Engineer: How does a nanobody grip a surface where greasy side chains, charged groups and exposed backbone lie side by side? The target is a cytochrome b5 heme-binding domain-containing protein from Smittium.

Target sequence: MPVASNKESGNRRLPRFARLKPGHSHLDWIKLTTSNVDLRGVDSIRPYSLEEVSKHNKRSDCWMIINNRIYNVTPYLPFHPGGKGELMRAAGKDGTQLFMEYHSWVNPHSMLKACLVGFLS

Starting nanobody: QVQLQESGGGLVQAGGSLRLSCAASGSISSVNSMTWYRQAPGKQREWVATMFRDGDTLYASSVEGRFTLSRDNAKNTVYLQMNSLKPEDTAVYYCNLRLNFQQYWGQGTQVTVSS

Folding the sequences together gives this model.
């Protein structure tokens, strides 16, 4: 389970990659999001305040703001290339920068659309 | 600073249509979102519809299928086409723009739907 070293240089912080369990590749995530499994956990899409989002800050109930949209990232945690703990650093908060450090060539909404719960008001 | 001006409100009979406009004083192509809210007398402000930078839209369940968002980036304007209007849609409609975690609000336009 070793991760890449977390060293800061004179540049921005570099991402650290974790070894994920079998069955948790990016392709496996895409397969899950295109299934009919409910990954949202809410009845309807709506706006949320920062205070409301902040309550969803546990590994079992984790929401994250990415580019003004709010996603239930709980089911995504095992698939995150930086590992669950790294993504949890932005649990219940704006995690746009943290997320993009690991996914700089991916549109976050395309990746997380199936987990959308709302947007920041 | 961005200024927003709503227009197109008025009095209309139930079943009728109105188109609201929200004109921005600057470019809207790079904003995070543009959102319509409404507030009836004595009630809390209610979310109606949102358009994101990529053009994707979300609607409150109470208006989905009846209201449609569109935009004209050349005119820096977002439109809310409201069809099949009901007396329950009576409210002041406010336009909101979010840019880099800043919010800008218009002053509102009154929509009144009579039976």
């Amino acid at each position: 389970m070793p991760v890449a070293s977390n060293k800061e240089s004179g540049n921005r912080r570099l991402p650290r990659f974790a070894r994920l369990k079998p069955g948790h590749s990016h392709l496996d995530w895409i397969k899950l999001t295109t299934s009919n499994v409910d990954l949202r956990g809410v009845d309807s899409i709506r706006p949320y305040s920062l205070e409301e989002v902040s309550k969803h800050n546990k590994r079992s109930d984790c929401w994250m703001i990415i580019n003004n949209r709010i996603y239930n990232v709980t089911p995504y945690l095992p698939f995150h290339p930086g590992g669950k703990g790294e993504l949890m650093r932005a649990a219940g908060k704006d995690g746009t920068q943290l997320f993009m450090e690991y996914h700089s060539w991916v549109n976050p909404h395309s990746m997380l659309k199936a987990c959308l719960v709302g947007f920041l008001s | 600073q961005v200024q927003l001006q709503e227009s197109g409100g008025g009095l209309v009979q139930a079943g009728g249509s109105l188109r609201l406009s929200c004109a921005a004083s600057g470019s809207i192509s790079s904003v995070n979102s543009m959102t319509w809210y409404r507030q009836a007398p004595g009630k809390q402000r209610e979310w109606v519809a949102t358009m994101f930078r990529d053009g994707d839209t979300l609607y409150a369940s109470s208006v989905e299928g009846r209201f449609t968002l569109s935009r004209d980036n050349a005119k820096n304007t977002v439109y809310l086409q409201m069809n099949s209007l009901k007396p329950e849609d009576t409210a002041v409609y406010y336009c909101n723009l979010r840019l880099n975690f800043q919010q800008y609000w218009g002053q509102g336009t009154q929509v009144t739907v009579s039976s």

Analyst: It has to cover nonpolar surface while compensating polar groups for the water they lose. All structures and binding effects here are computed rather than measured. Numbering is sequential along each chain, with no antibody scheme, and the parent is the best design so far.

Engineer: In the binder's CDR2, T50 rests against target F119. Does T50I improve binding?

Analyst: Yes, a predicted improvement, and it becomes the parent. I50 still meets F119, and a larger, wholly nonpolar side chain probably suits that ring better.

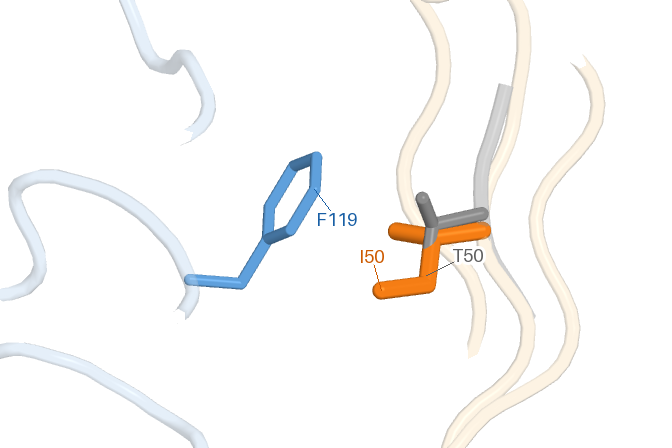
T50I beside target F119, with the old side chain gray, the new one orange and target residues blue. Throughout, dashed lines are the polar contacts of just the one model drawn; some don't hold up in repeat predictions, and the text doesn't count them.

Engineer: Nearby, binder F52 lies against target R69 and F119. Is F52Y going to bind worse?

Analyst: Yes, far worse in the prediction. Y52 keeps R69 but loses F119, perhaps because accommodating the hydroxyl shifts the ring.

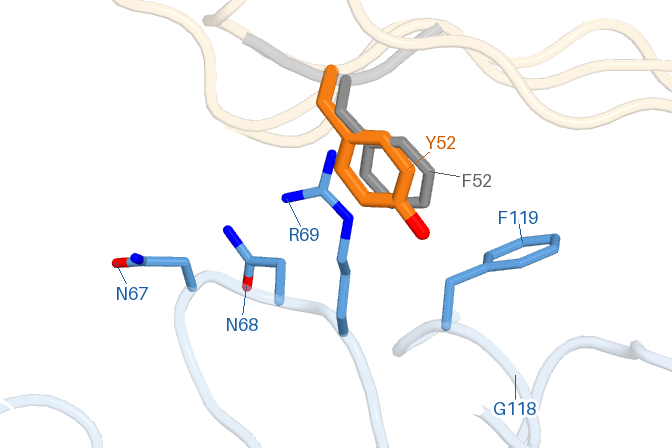
F52Y with target N68, R69 and F119.

Engineer: L58 in CDR2 contacts target L116. Would L58I be a step backward?

Analyst: No, computationally more like standing still, so L58 stays. Isoleucine touches target I45 instead, apparently trading one hydrophobic contact for another.

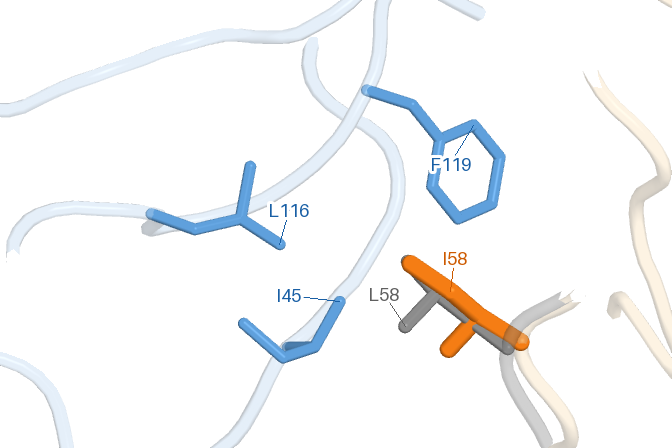
L58I with target I45, L116 and F119.

Engineer: Q103 in CDR3 grazes target S121. I'm deciding whether to order Q103N. Does it bind better or worse than the parent?

Analyst: Neither, it's predicted to be about the same, and Q103 stays. The shorter amide also just brushes S121, so probably little is at stake.

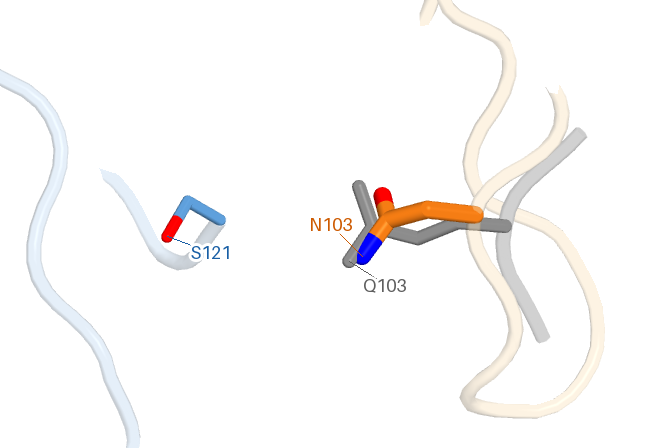
Q103N beside target S121.

Engineer: R98 in CDR3 leans on target L120 and hydrogen-bonds to the backbone of S121. Is R98L an upgrade?

Analyst: Yes, a predicted upgrade, and it is carried forward. Leucine gives up the hydrogen bond but fits against both residues. Binder F52, F101 and Q103 also gain contacts with target N68, L120 and S121, respectively. A compact, uncharged side chain may let the loops settle closer.

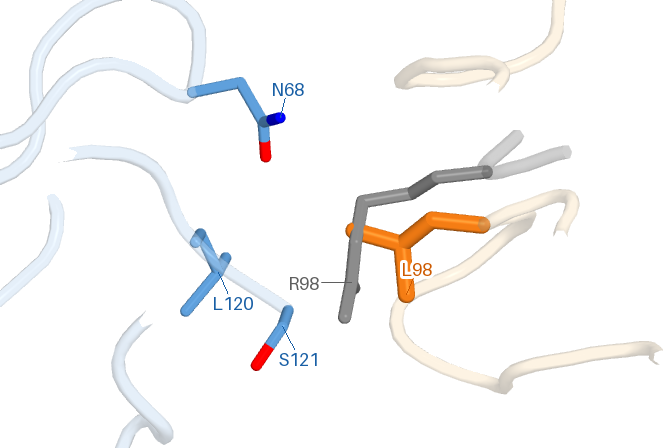
R98L with target N68, L120 and S121.

Engineer: F101 in CDR3 now touches target L120. Suppose F101L were present. Would this be a poorer binder?

Analyst: No, it's modelled as about equally good, and F101 stays. Leucine contacts target L50 instead of L120, plausibly an even exchange of nonpolar surface.

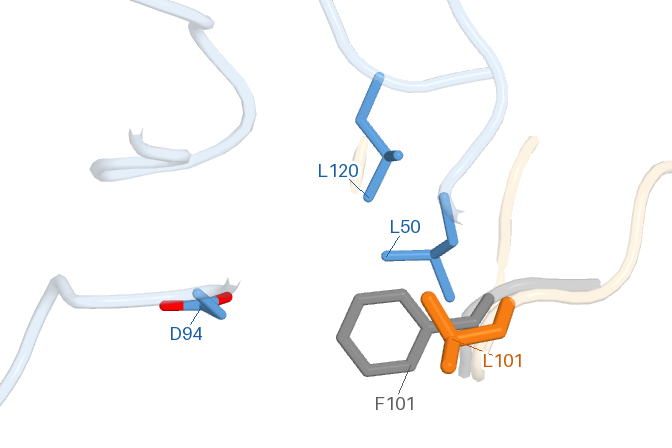
F101L with target L50, D94 and L120.

Engineer: N32 in CDR1 skims target N68, while binder F52 contacts target N68, R69 and F119. Does N32F/F52I represent an improvement?

Analyst: No, a large predicted regression. The variant has no reliably modelled binding position, so contacts cannot explain the result, and neither substitution can be blamed alone.

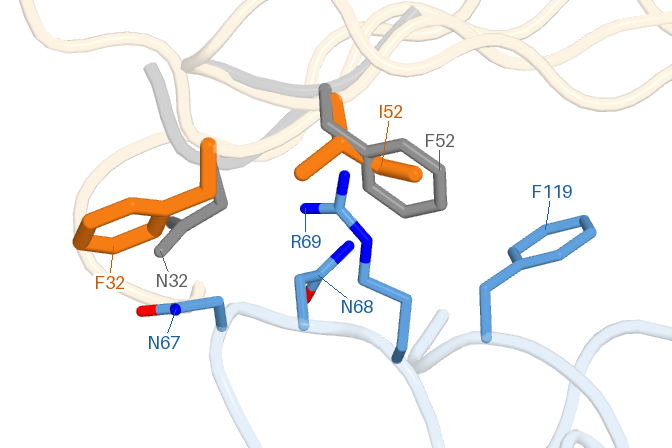
N32F/F52I laid onto the parent's pose, near target N68, R69 and F119.

Engineer: D54 in CDR2 forms a salt bridge with target R69. Is D54Q going to bind worse?

Analyst: Yes, it's expected to. Glutamine finds no stable contact with the target, and losing the negative charge beside R69 is the likely cost.

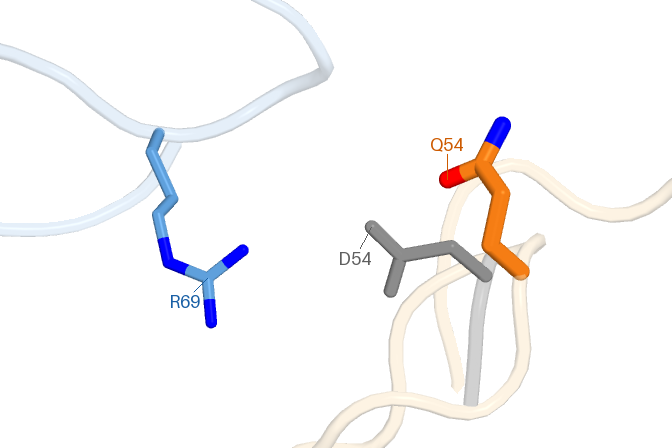
D54Q beside target R69.

Engineer: Binder D56 also pairs with target R69, and binder I50 sits on target F119. Would I50T/D56Y be a step backward?

Analyst: Yes, predicted binding worsens greatly. T50 still touches F119, while Y56 lies against target R69 and H109, hydrogen-bonding to the latter. Binder N32 gains contact with target N68, but hydrogen bonds vanish from binder S33 to target N68 and from framework W47 to the target's I45 backbone. Losing the salt bridge and undoing T50I may both contribute.

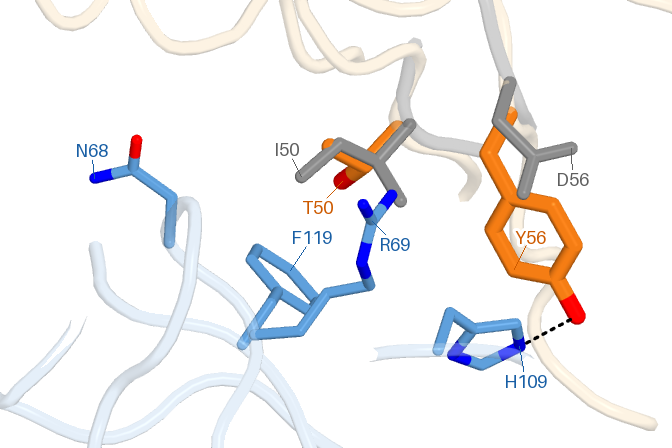
I50T/D56Y with target N68, R69, H109 and F119.

Engineer: Binder I50 and F52 share target F119, with F52 also reaching N68 and R69. If I order I50T/F52Y, should I expect better or worse binding than the parent's?

Analyst: Worse; predicted binding drops sharply. The nanobody adopts a different pose, with T50 on target M100. Y52 lies along target S104 through N107 and hydrogen-bonds to the backbone of S104 and V106. Threonine and tyrosine each fare worse separately here, so together they probably undermine the fit around F119.

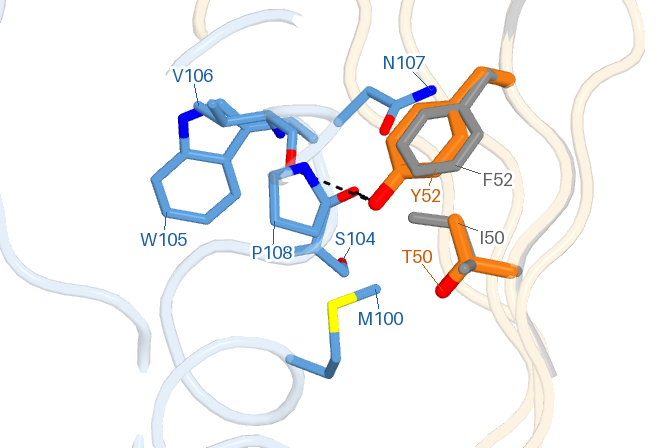
I50T/F52Y with the parent laid onto the new pose, near target M100 and S104 through P108.

Engineer: Binder L98 nestles against target L120 and S121. Is L98N an upgrade?

Analyst: No, a predicted downgrade. Asparagine only grazes those two and target N68. It is close to leucine in size, which suggests that nonpolar character matters here.

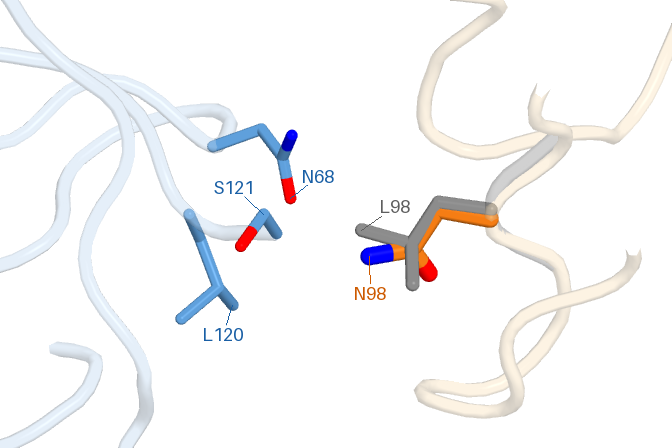
L98N with target N68, L120 and S121.

Engineer: Binder F52 touches target N68, R69 and F119, and binder F101 touches target L120. Suppose F52I/F101Y were present. Would the binder be poorer?

Analyst: No, it's predicted to be better, and both substitutions enter the parent. I52 keeps the same partners, while Y101 retains L120 and adds packing and a hydrogen bond with target D94. Binder N32 now hydrogen-bonds to target N68, and binder S33 switches its hydrogen bond from N68 to the L120 backbone. Binder I50 gains target P47, while framework W47 loses its contacts with target I45. The gain could come from either substitution or from this wider adjustment.

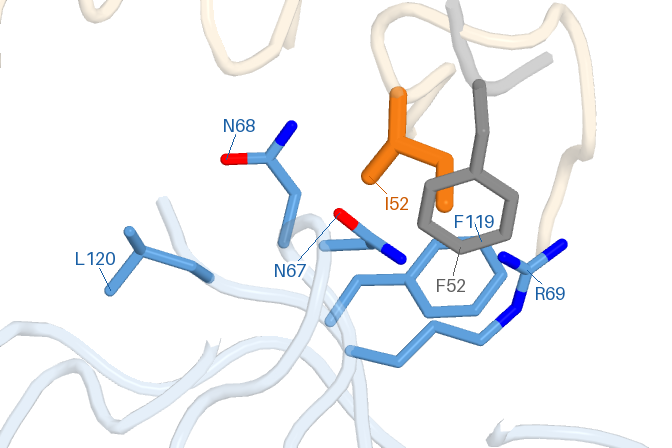
F52I with target N68, R69, F119 and L120.

Engineer: T57 in CDR2 hardly reaches target F119, while binder L98 contacts target L120 and S121. Does T57V/L98Y improve binding?

Analyst: No, a computed regression. V57 stays marginal and Y98 keeps both partners, but binder Y101 loses its packing against target D94 and L120. The bulky Y98 may displace it, though the two substitutions aren't separated.

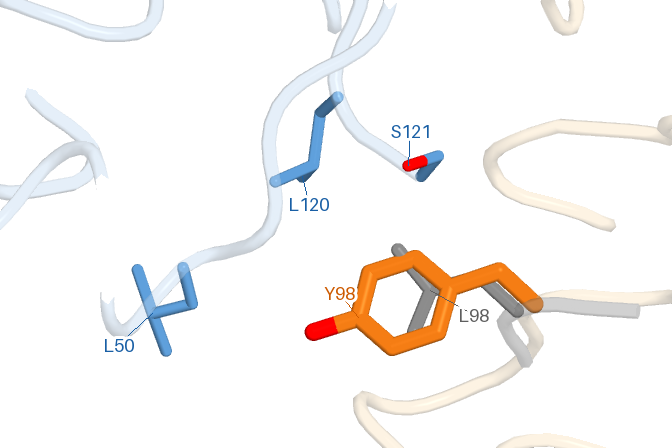
L98Y with target L50, L120 and S121.

Engineer: Binder Y101 lies against target D94 and L120 and hydrogen-bonds to D94. Is Y101H going to bind worse?

Analyst: No, about equally by prediction, and Y101 stays. Histidine only brushes target L50, D94 and L120, so the tyrosine's hydrogen bond may be worth little, perhaps because water competes for it.

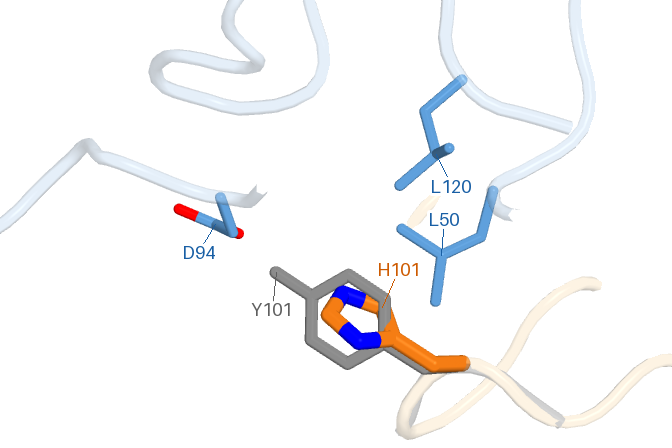
Y101H with target L50, D94 and L120.

Engineer: S33 in CDR1 hydrogen-bonds to the backbone of target L120. Would S33A be a step backward?

Analyst: Yes, predicted binding worsens severely, and no dependable bound arrangement emerges. Alanine removes only the hydroxyl, which suggests that this hydrogen bond helps position the nanobody.

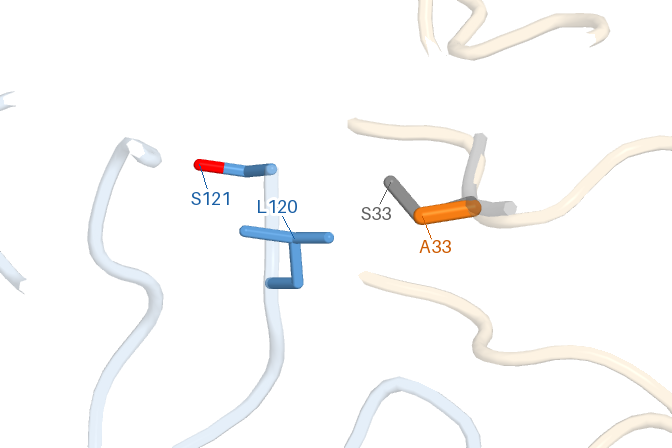
S33A laid onto the parent's pose, beside target L120 and S121.

Engineer: Binder I50 now spans target P47, F119 and S121. I'm considering ordering I50V. Does it bind better or worse than the parent?

Analyst: Worse; modelled binding falls steeply. Valine keeps only F119. Binder I52 and D56 lose their contacts with that ring, and binder N32 loses its hydrogen bond to target N68. New contacts from binder T35 to target F119 and S121, and from binder Y37 to target P47, don't compensate. Isoleucine's extra carbon seems to support the surrounding fit, consistent with the shorter threonine also faring worse.

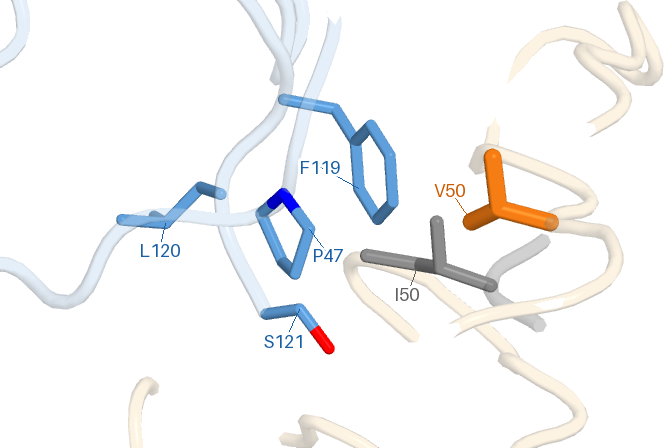
I50V with target P47, F119, L120 and S121.

Engineer: Which design comes out best overall?

Analyst: The one carrying T50I/F52I/R98L/F101Y, predicted to bind far better than the start, with a confidently modelled interface.

Its sequence: QVQLQESGGGLVQAGGSLRLSCAASGSISSVNSMTWYRQAPGKQREWVAIMIRDGDTLYASSVEGRFTLSRDNAKNTVYLQMNSLKPEDTAVYYCNLLLNYQQYWGQGTQVTVSS

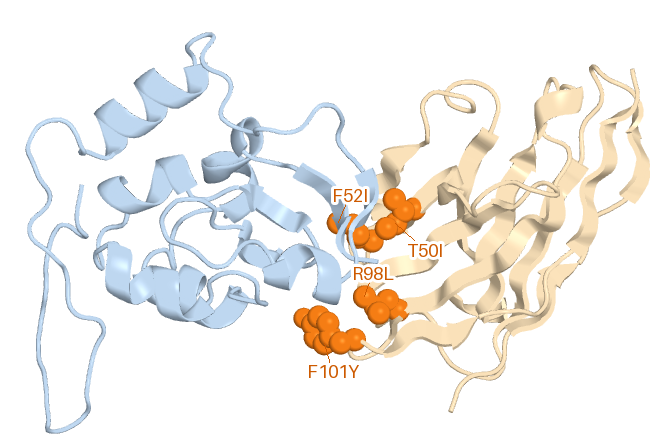
The final complex, with the target pale blue, the binder pale orange and side chains that differ from the start as orange spheres.

Engineer: What does this target want from a binder?

Analyst: The predictions favor closely fitted hydrophobic side chains over the target's F119 to S121 stretch: isoleucine at binder position 50, a nonpolar residue at 52 and leucine at 98. Around them, they favor serine at binder 33 for the target's L120 backbone, and aspartates at binder 54 and 56 facing target R69, with cleaner evidence for 54. Binder positions 58, 101 and 103 tolerate the substitutions tried.

In the binder, they argue against shortening residue 50, putting tyrosine at 52, removing the S33 hydroxyl or neutralizing the aspartates. At 98 they disfavor arginine, asparagine and possibly a bulky ring. Preserving the fit around target F119 appears to matter more than collecting new contacts elsewhere.